A minibinder and its variants against a head-tail adaptor protein

The target is the head-tail adaptor protein from Victivallales.

Target sequence, possibly a single domain: MFHPDTDIVIQQPDAVVDGKQTYTNIPARGRVIDFSQRDIDYFGTIQNGKIILIAAPDIPKLPARIIVEGEIYDLKSVRVCRDLSGRLIGCRCAVAGD

Starting binder sequence: SKEEVIKMGIAVVKAQDFSPRVKEIAKEVAVELAQESEITKEKFAAFLWLAMEGIEENMSKEEIRKYVREAFEEFLKRQ

The predicted pose of the binder on its target:
Amino acid sequence: MFHPDTDIVIQQPDAVVDGKQTYTNIPARGRVIDFSQRDIDYFGTIQNGKIILIAAPDIPKLPARIIVEGEIYDLKSVRVCRDLSGRLIGCRCAVAGD
Amino acid sequence: SKEEVIKMGIAVVKAQDFSPRVKEIAKEVAVELAQESEITKEKFAAFLWLAMEGIEENMSKEEIRKYVREAFEEFLKRQ
């Protein structure tokens, strides 16, 4: 059975408070998938890597973390996906787990 | 409006990297789902974009239709 989406949290770095990095949490919808050959060609290989699809309108900006089902992933690269009219559909995010 | 939802769904399908056969099947199902449901165009576009990642070129028309419809029901449950 295919699940088309899951809850995703984009964690964008925010102010450093008392020497500790804080984050702005942006909820989004997306999907965790394995690298395809095209993803490998575009992003390269990433140890413990995954692709996270994030639907419009939110695009994470490097540096960032992405939380999915309690797992924290470090954002490594982002490929924006648009339709033929240039409208943002979403993005493919190459991430690394621990 | 349903017309806007359909138009946006078709635009998403057309932008995907699939054969003309898969795109035509996905377009037909997308039109049906947009007509049968009350969904915003933004949510419908997100659904189609995420769901189409699960379509394989070797799937039959019946397999694609079943997959997309089941995925839509699951998507709506999470809204």

All structures and outcomes here are computed predictions, and none has been tested by experiment.

The first candidate carries p.Ala11Leu in the binder's first helix and comes out behind the starting design in the prediction. Ala11 only grazes target Asp83. The leucine variant cannot be placed on the target with confidence, so its contacts offer no explanation. The starting sequence remains the working design.

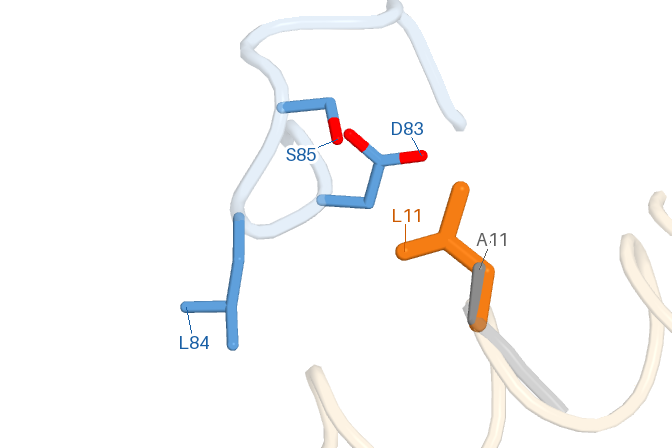
The p.Ala11Leu variant laid onto the earlier pose, with the old side chain gray, the new one orange and target Asp83, Leu84 and Ser85 blue. In every panel, a dashed line is a polar contact in that particular model; the discussion ignores those that don't recur across predictions.

In helix 3, p.Trp49Phe puts the next candidate far ahead. Both rings rest against the same largely hydrophobic strand surface, formed by target Leu53, Ile54, Ala55, Cys81, Ile89, Gly90 and Cys91. Elsewhere, binder Leu50 gains contact with target Arg29 and Ala55, and the backbone of binder Phe75 hydrogen-bonds to Arg29. The smaller ring may let this particular binder settle differently. It becomes the working design.

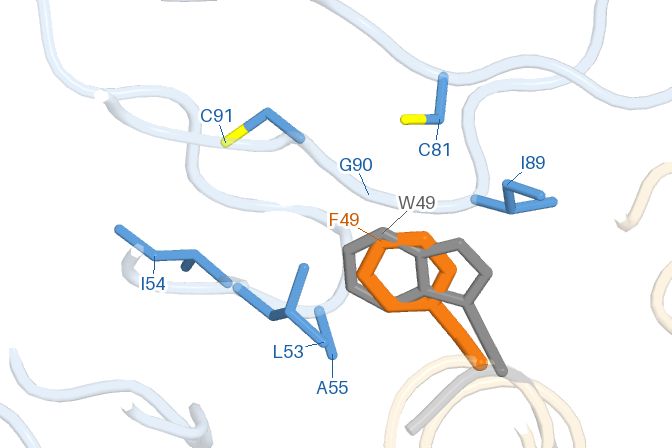
The p.Trp49Phe site among target Leu53 to Ala55, Cys81 and Ile89 to Cys91.

With p.Met8Arg in helix 1, the candidate comes out ahead. Methionine simply lies against target Arg87. Arginine keeps that contact and adds a salt bridge to target Asp83 and a hydrogen bond to the Leu88 backbone, while binder residues 11, 14 and 15 engage target Leu84. These links to the loop plausibly outweigh the like charge of Arg87 and binder Phe49's lost contact with target Ile54. The mutation is kept.

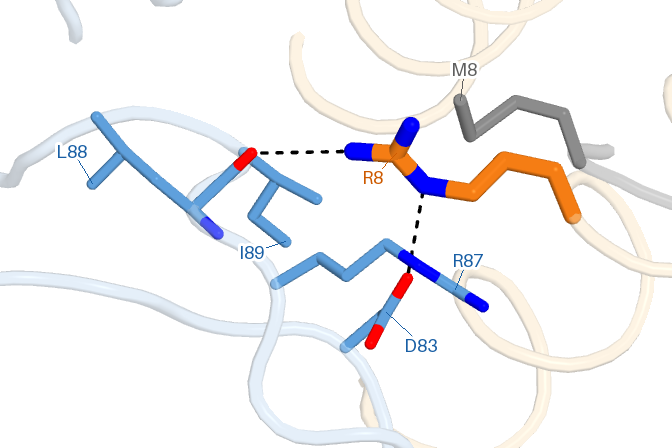
The p.Met8Arg site with target Asp83, Arg87, Leu88 and Ile89.

The reversion p.Phe49Trp comes out about level with the working design. Tryptophan regains target Ile54, and binder Phe47 and Phe75 meet target Pro4, but binder Leu50 loses target Asp5, Arg29 and Ala55. Phenylalanine's earlier advantage therefore seems to depend on the surrounding sequence, which now includes Arg8. Phe49 stays.

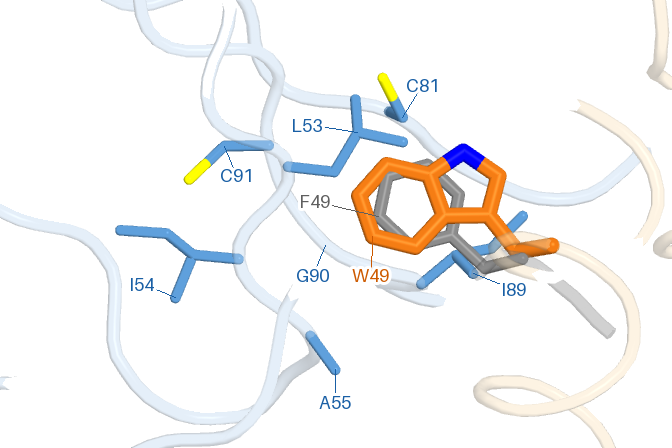
The p.Phe49Trp site among target Leu53 to Ala55, Cys81 and Ile89 to Cys91.

Pairing p.Lys14Val in helix 1 with p.Asp17Tyr in the following loop leaves the candidate far behind. Valine loses the lysine's contact with target Leu84, and tyrosine trades a salt bridge with target Arg38 for a hydrogen bond. Binder Arg8 and Ala11 also lose their hydrogen bonds to the target backbone. A disturbed hold on that target loop may be responsible, but this comparison cannot separate the mutations.

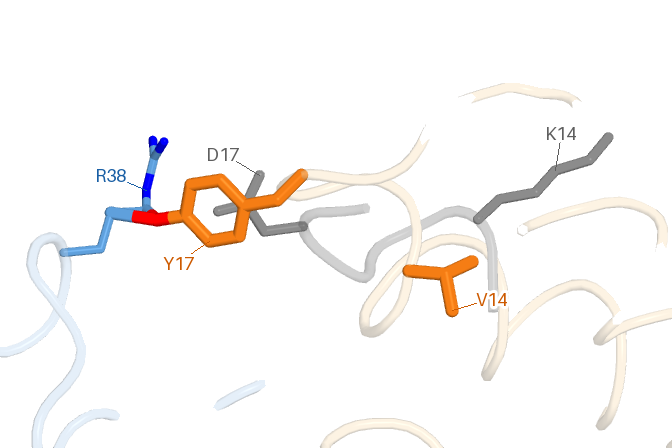
The p.Asp17Tyr and p.Lys14Val sites with target Arg38, the old binder laid onto the new pose.

A candidate with p.Ala71Leu and p.Glu74Ile, both in helix 4, comes out far behind in the prediction. Leucine touches target Phe2 and Pro4 as alanine does, while isoleucine keeps the glutamate's contact with Pro4 but loses Phe2. Further along, binder Phe75 parts from target Arg29. The two hydrophobic replacements may together shift the helix against the target's N-terminal segment.

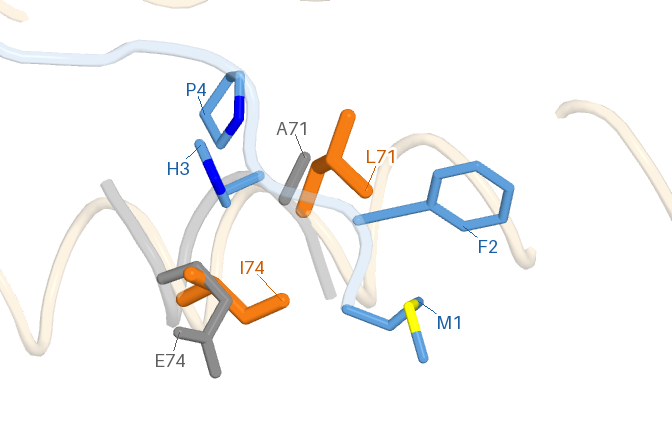
The p.Glu74Ile and p.Ala71Leu sites beside target Met1 to Pro4.

Together, p.Phe49Val and p.Glu53Trp in helix 3 put the candidate far behind. In the working design, Phe49 covers the hydrophobic strand surface, and Glu53 lies against target Ile33 and Leu53 while pairing with Arg92. No reliable arrangement emerges for the variant. Shrinking the ring and exchanging the acid for a bulky aromatic could each contribute.

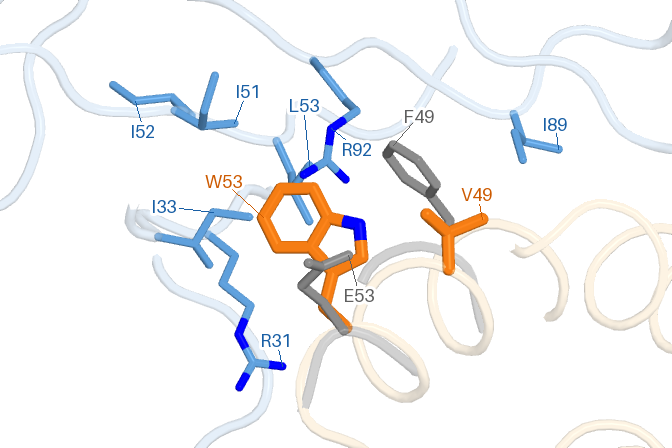
The p.Glu53Trp and p.Phe49Val variant laid onto the earlier pose, near target Ile33, Leu53, Ile89 and Arg92.

The combination of p.Glu53Tyr and, in helix 4, p.Phe75Leu comes out far behind. Tyrosine hydrogen-bonds to target Arg92 but cannot supply the salt bridge. Leucine touches target Pro4 and Asp5 but loses the phenylalanine's links to Arg29. Binder Phe49 and Leu50 also shed some packing, so the cost may be both electrostatic and steric.

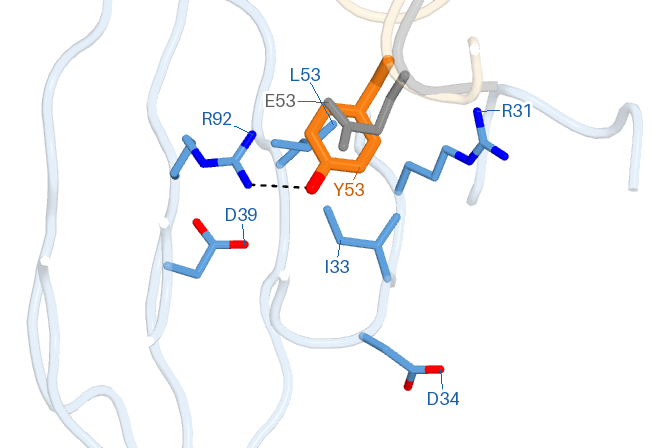
The p.Glu53Tyr site near target Arg31, Ile33, Leu53 and Arg92.

Near the end of helix 4, p.Arg78Lys leaves the prediction essentially unchanged. Lysine lacks the arginine's hydrogen bonds with target Asp5 and Arg29 but preserves the salt bridges to Asp5 and Asp7, which may be enough. The working design keeps Arg78.

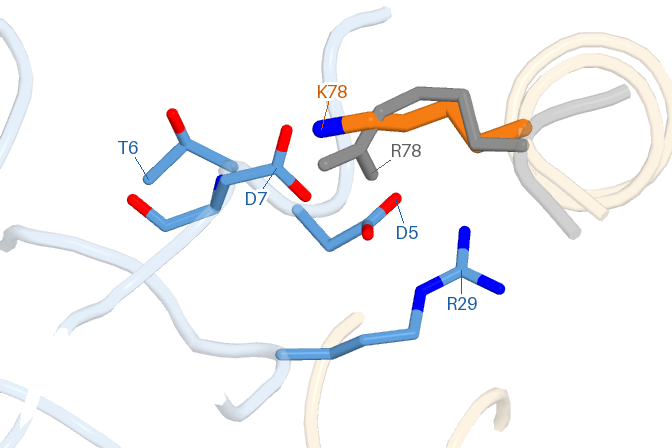
The p.Arg78Lys site with target Asp5, Thr6, Asp7 and Arg29.

Pairing p.Lys14Gly in helix 1 with p.Lys41Glu in helix 3 brings the candidate out ahead. Glycine gives up most of the contact with target Leu84. Lys41 has no stable partner, whereas glutamate forms a salt bridge with target Arg87, and the backbone of binder Ala51 gains a hydrogen bond to target Arg31. Charge complementarity is a likely explanation, although neither mutation is tested alone. Both enter the working design.

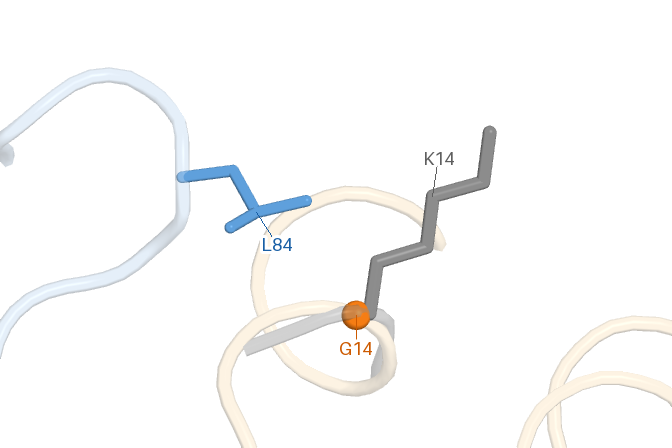
The p.Lys14Gly site beside target Leu84.

The candidate with p.Tyr67Phe in helix 4 comes out about level and is set aside. Removing the hydroxyl removes its hydrogen bond to target Arg31, and binder Ala51 loses its bond to that residue too. The ring still rests on target Phe2, suggesting that packing matters more here than the polar link.

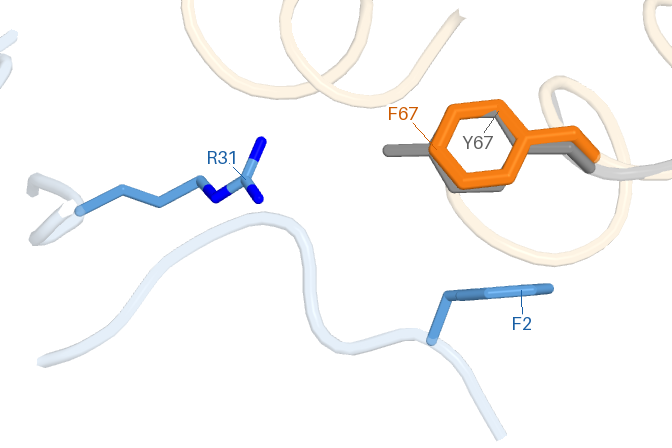
The p.Tyr67Phe site with target Phe2 and Arg31.

Combining p.Gln16Leu in the binder's loop with p.Glu74Asp makes little difference, and neither is kept. Gln16 only brushes target Ile89, and leucine finds no lasting partner. Aspartate retains target Pro4 and exchanges contact with Met1 for a hydrogen bond to His3, a gain perhaps offset by the nearby negative charge of Asp5.

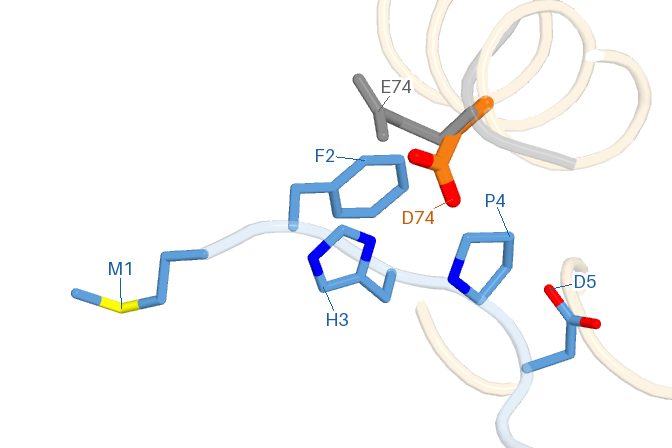
The p.Glu74Asp site beside target Met1 to Asp5.

With p.Ala11Glu, the prediction is about even. Glutamate preserves the alanine's backbone hydrogen bond to target Leu84 and adds a bond to Ser85, but it also brings a like charge near Asp83. These effects may cancel, and Ala11 stays.

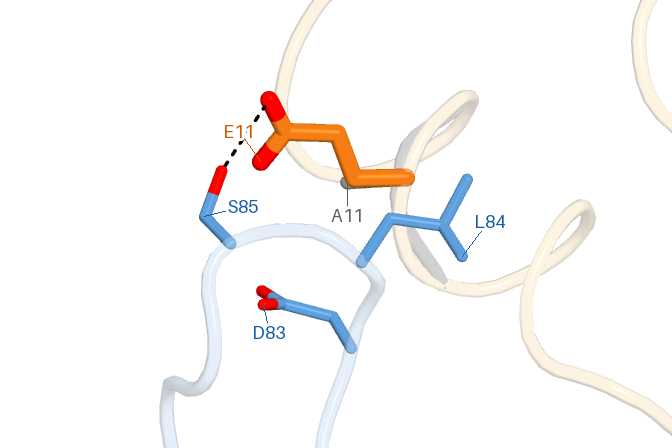
The p.Ala11Glu site with target Asp83, Leu84 and Ser85.

At the same position, p.Ala11Tyr comes out roughly level and is not adopted. Tyrosine extends the packing from target Asp83 to Leu84 and Ser85, with the backbone hydrogen bond intact. Since both glutamate and tyrosine fit here, size alone is unlikely to explain leucine's result in the starting sequence.

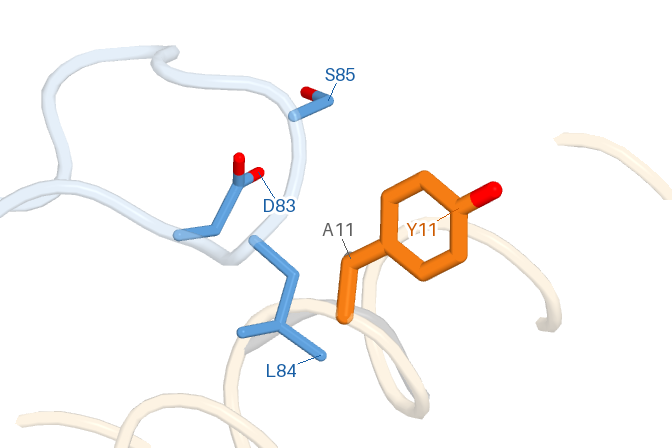
The p.Ala11Tyr site with target Asp83, Leu84 and Ser85.

Applied to the current working design, p.Arg78Lys again comes out level. This time lysine keeps the hydrogen bond to the target's Asp5 backbone and lies against Arg29, but loses the salt bridge to Asp5. No single link from this position appears essential, and arginine remains.

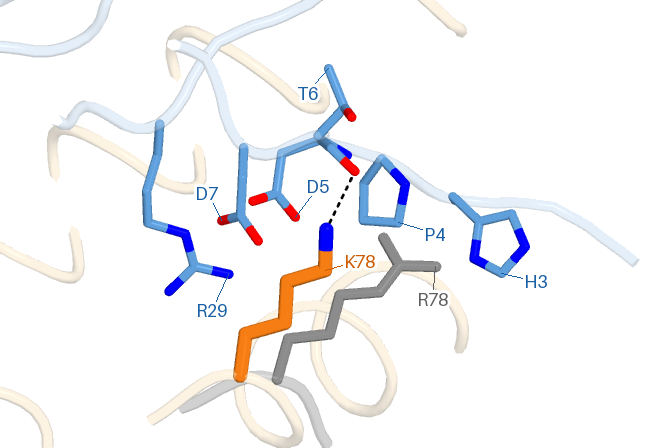
The p.Arg78Lys site near target His3 to Asp7 and Arg29.

The candidate bearing p.Ala15Gly in helix 1 and p.Glu74Asp falls behind. Ala15 sits against target Asp83 and Leu84, whereas glycine scarcely reaches Leu84. Asp74 again bonds to target His3 close to Asp5, and binder Arg78 loses its salt bridge to Asp5. Because Asp74 is tolerated alongside Leu16, suspicion falls on glycine, which removes a packing methyl group and tends to destabilize helices.

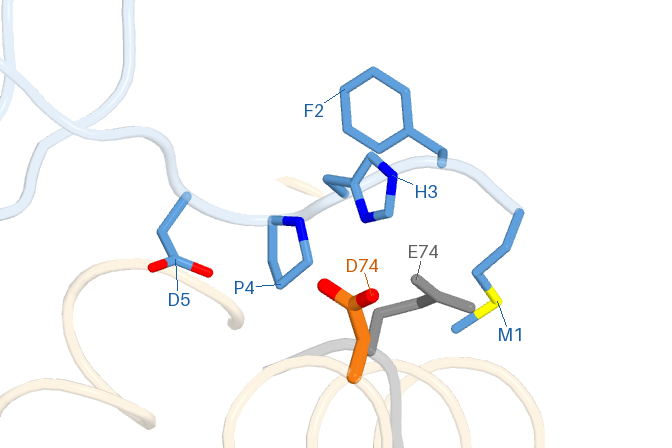
The p.Glu74Asp site with target Met1 to Asp5.

In helix 1, p.Val12Tyr comes out far behind. Either side chain touches target Ile89, but with tyrosine, binder Ala11 and Ala15 lose target Asp83, and Ala11 loses its backbone hydrogen bond to target Leu84. The large ring probably props the helix away from the loop.

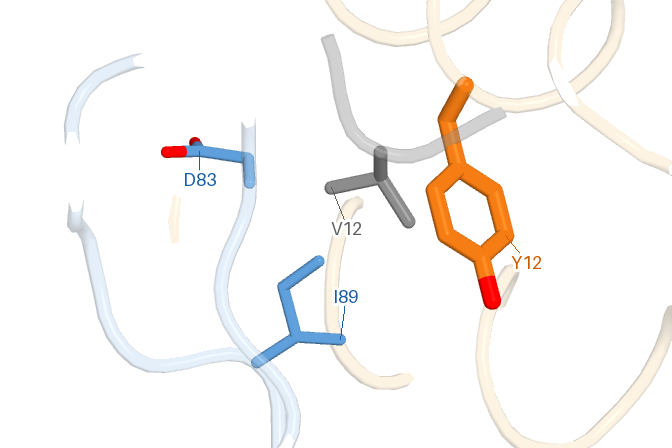
The p.Val12Tyr site with target Asp83 and Ile89.

The mutation p.Arg69Lys in helix 4 leaves the candidate about level and is not retained. Neither side chain has a consistent partner on the target, and the charge is conserved. Binder Glu74 loses contact with target Pro4 at no evident cost.

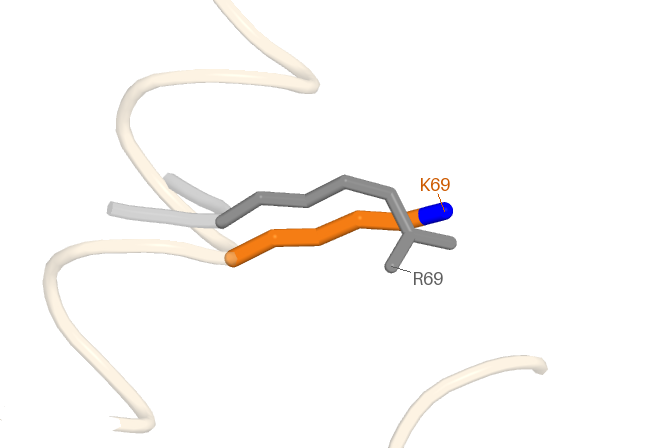
The p.Arg69Lys site, with no target residue near enough to draw.

On its own, p.Asp17Tyr comes out about even, so Asp17 stays. Tyrosine still lies against target Arg38, and the lost salt bridge seems dispensable. This points toward Val14, or the combination, in the earlier paired candidate, although the working design has since changed.

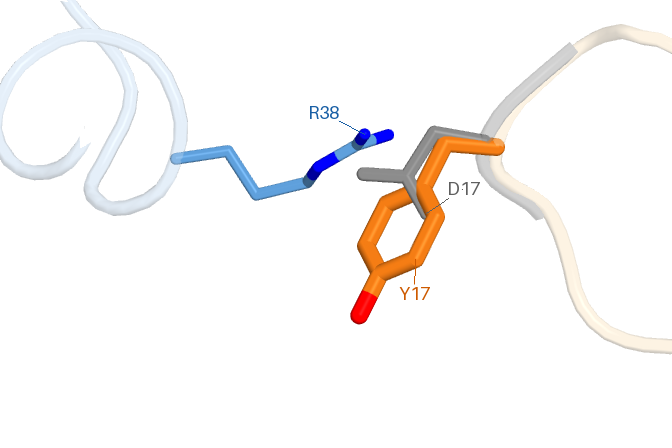
The p.Asp17Tyr site beside target Arg38.

The best design overall carries p.Met8Arg, p.Lys14Gly, p.Lys41Glu and p.Trp49Phe. It comes out far ahead of the start in the prediction, with a confidently modelled interface.

Final binder sequence: SKEEVIKRGIAVVGAQDFSPRVKEIAKEVAVELAQESEITEEKFAAFLFLAMEGIEENMSKEEIRKYVREAFEEFLKRQ

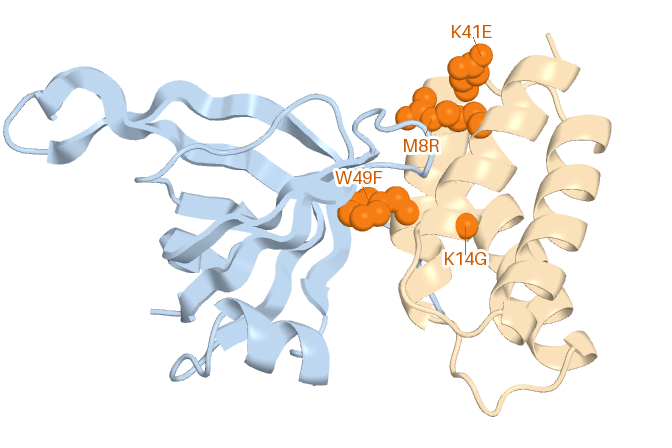
The whole final complex, with the target pale blue, the binder pale orange and side chains that differ from the start as orange spheres.

The predictions favor a binder that covers the target's hydrophobic strand surface with an aromatic ring at position 49, supported by Leu50 and by Glu53 paired with target Arg92. Phenylalanine leads tryptophan in one setting and matches it in another. Both candidates with an aromatic at 53 fall far behind, though each carries a second mutation.

At the target loop from Asp83 to Leu88, the predictions favor complementary charges and a close approach: binder Arg8 facing Asp83, binder Glu41 (tested only with Gly14) facing Arg87, a compact valine at 12 and alanine at 15. Position 11 accepts alanine, glutamate or tyrosine, all of which preserve its backbone bond to target Leu84. Leucine at 11, tyrosine at 12 and probably valine at 14 and glycine at 15 are best avoided.

Along the target's N-terminal segment, the favored binder has aromatic rings at 67 and 75, alanine at 71, an acid at 74 and either arginine or lysine at 78, and it avoids combining leucine at 71 with isoleucine at 74.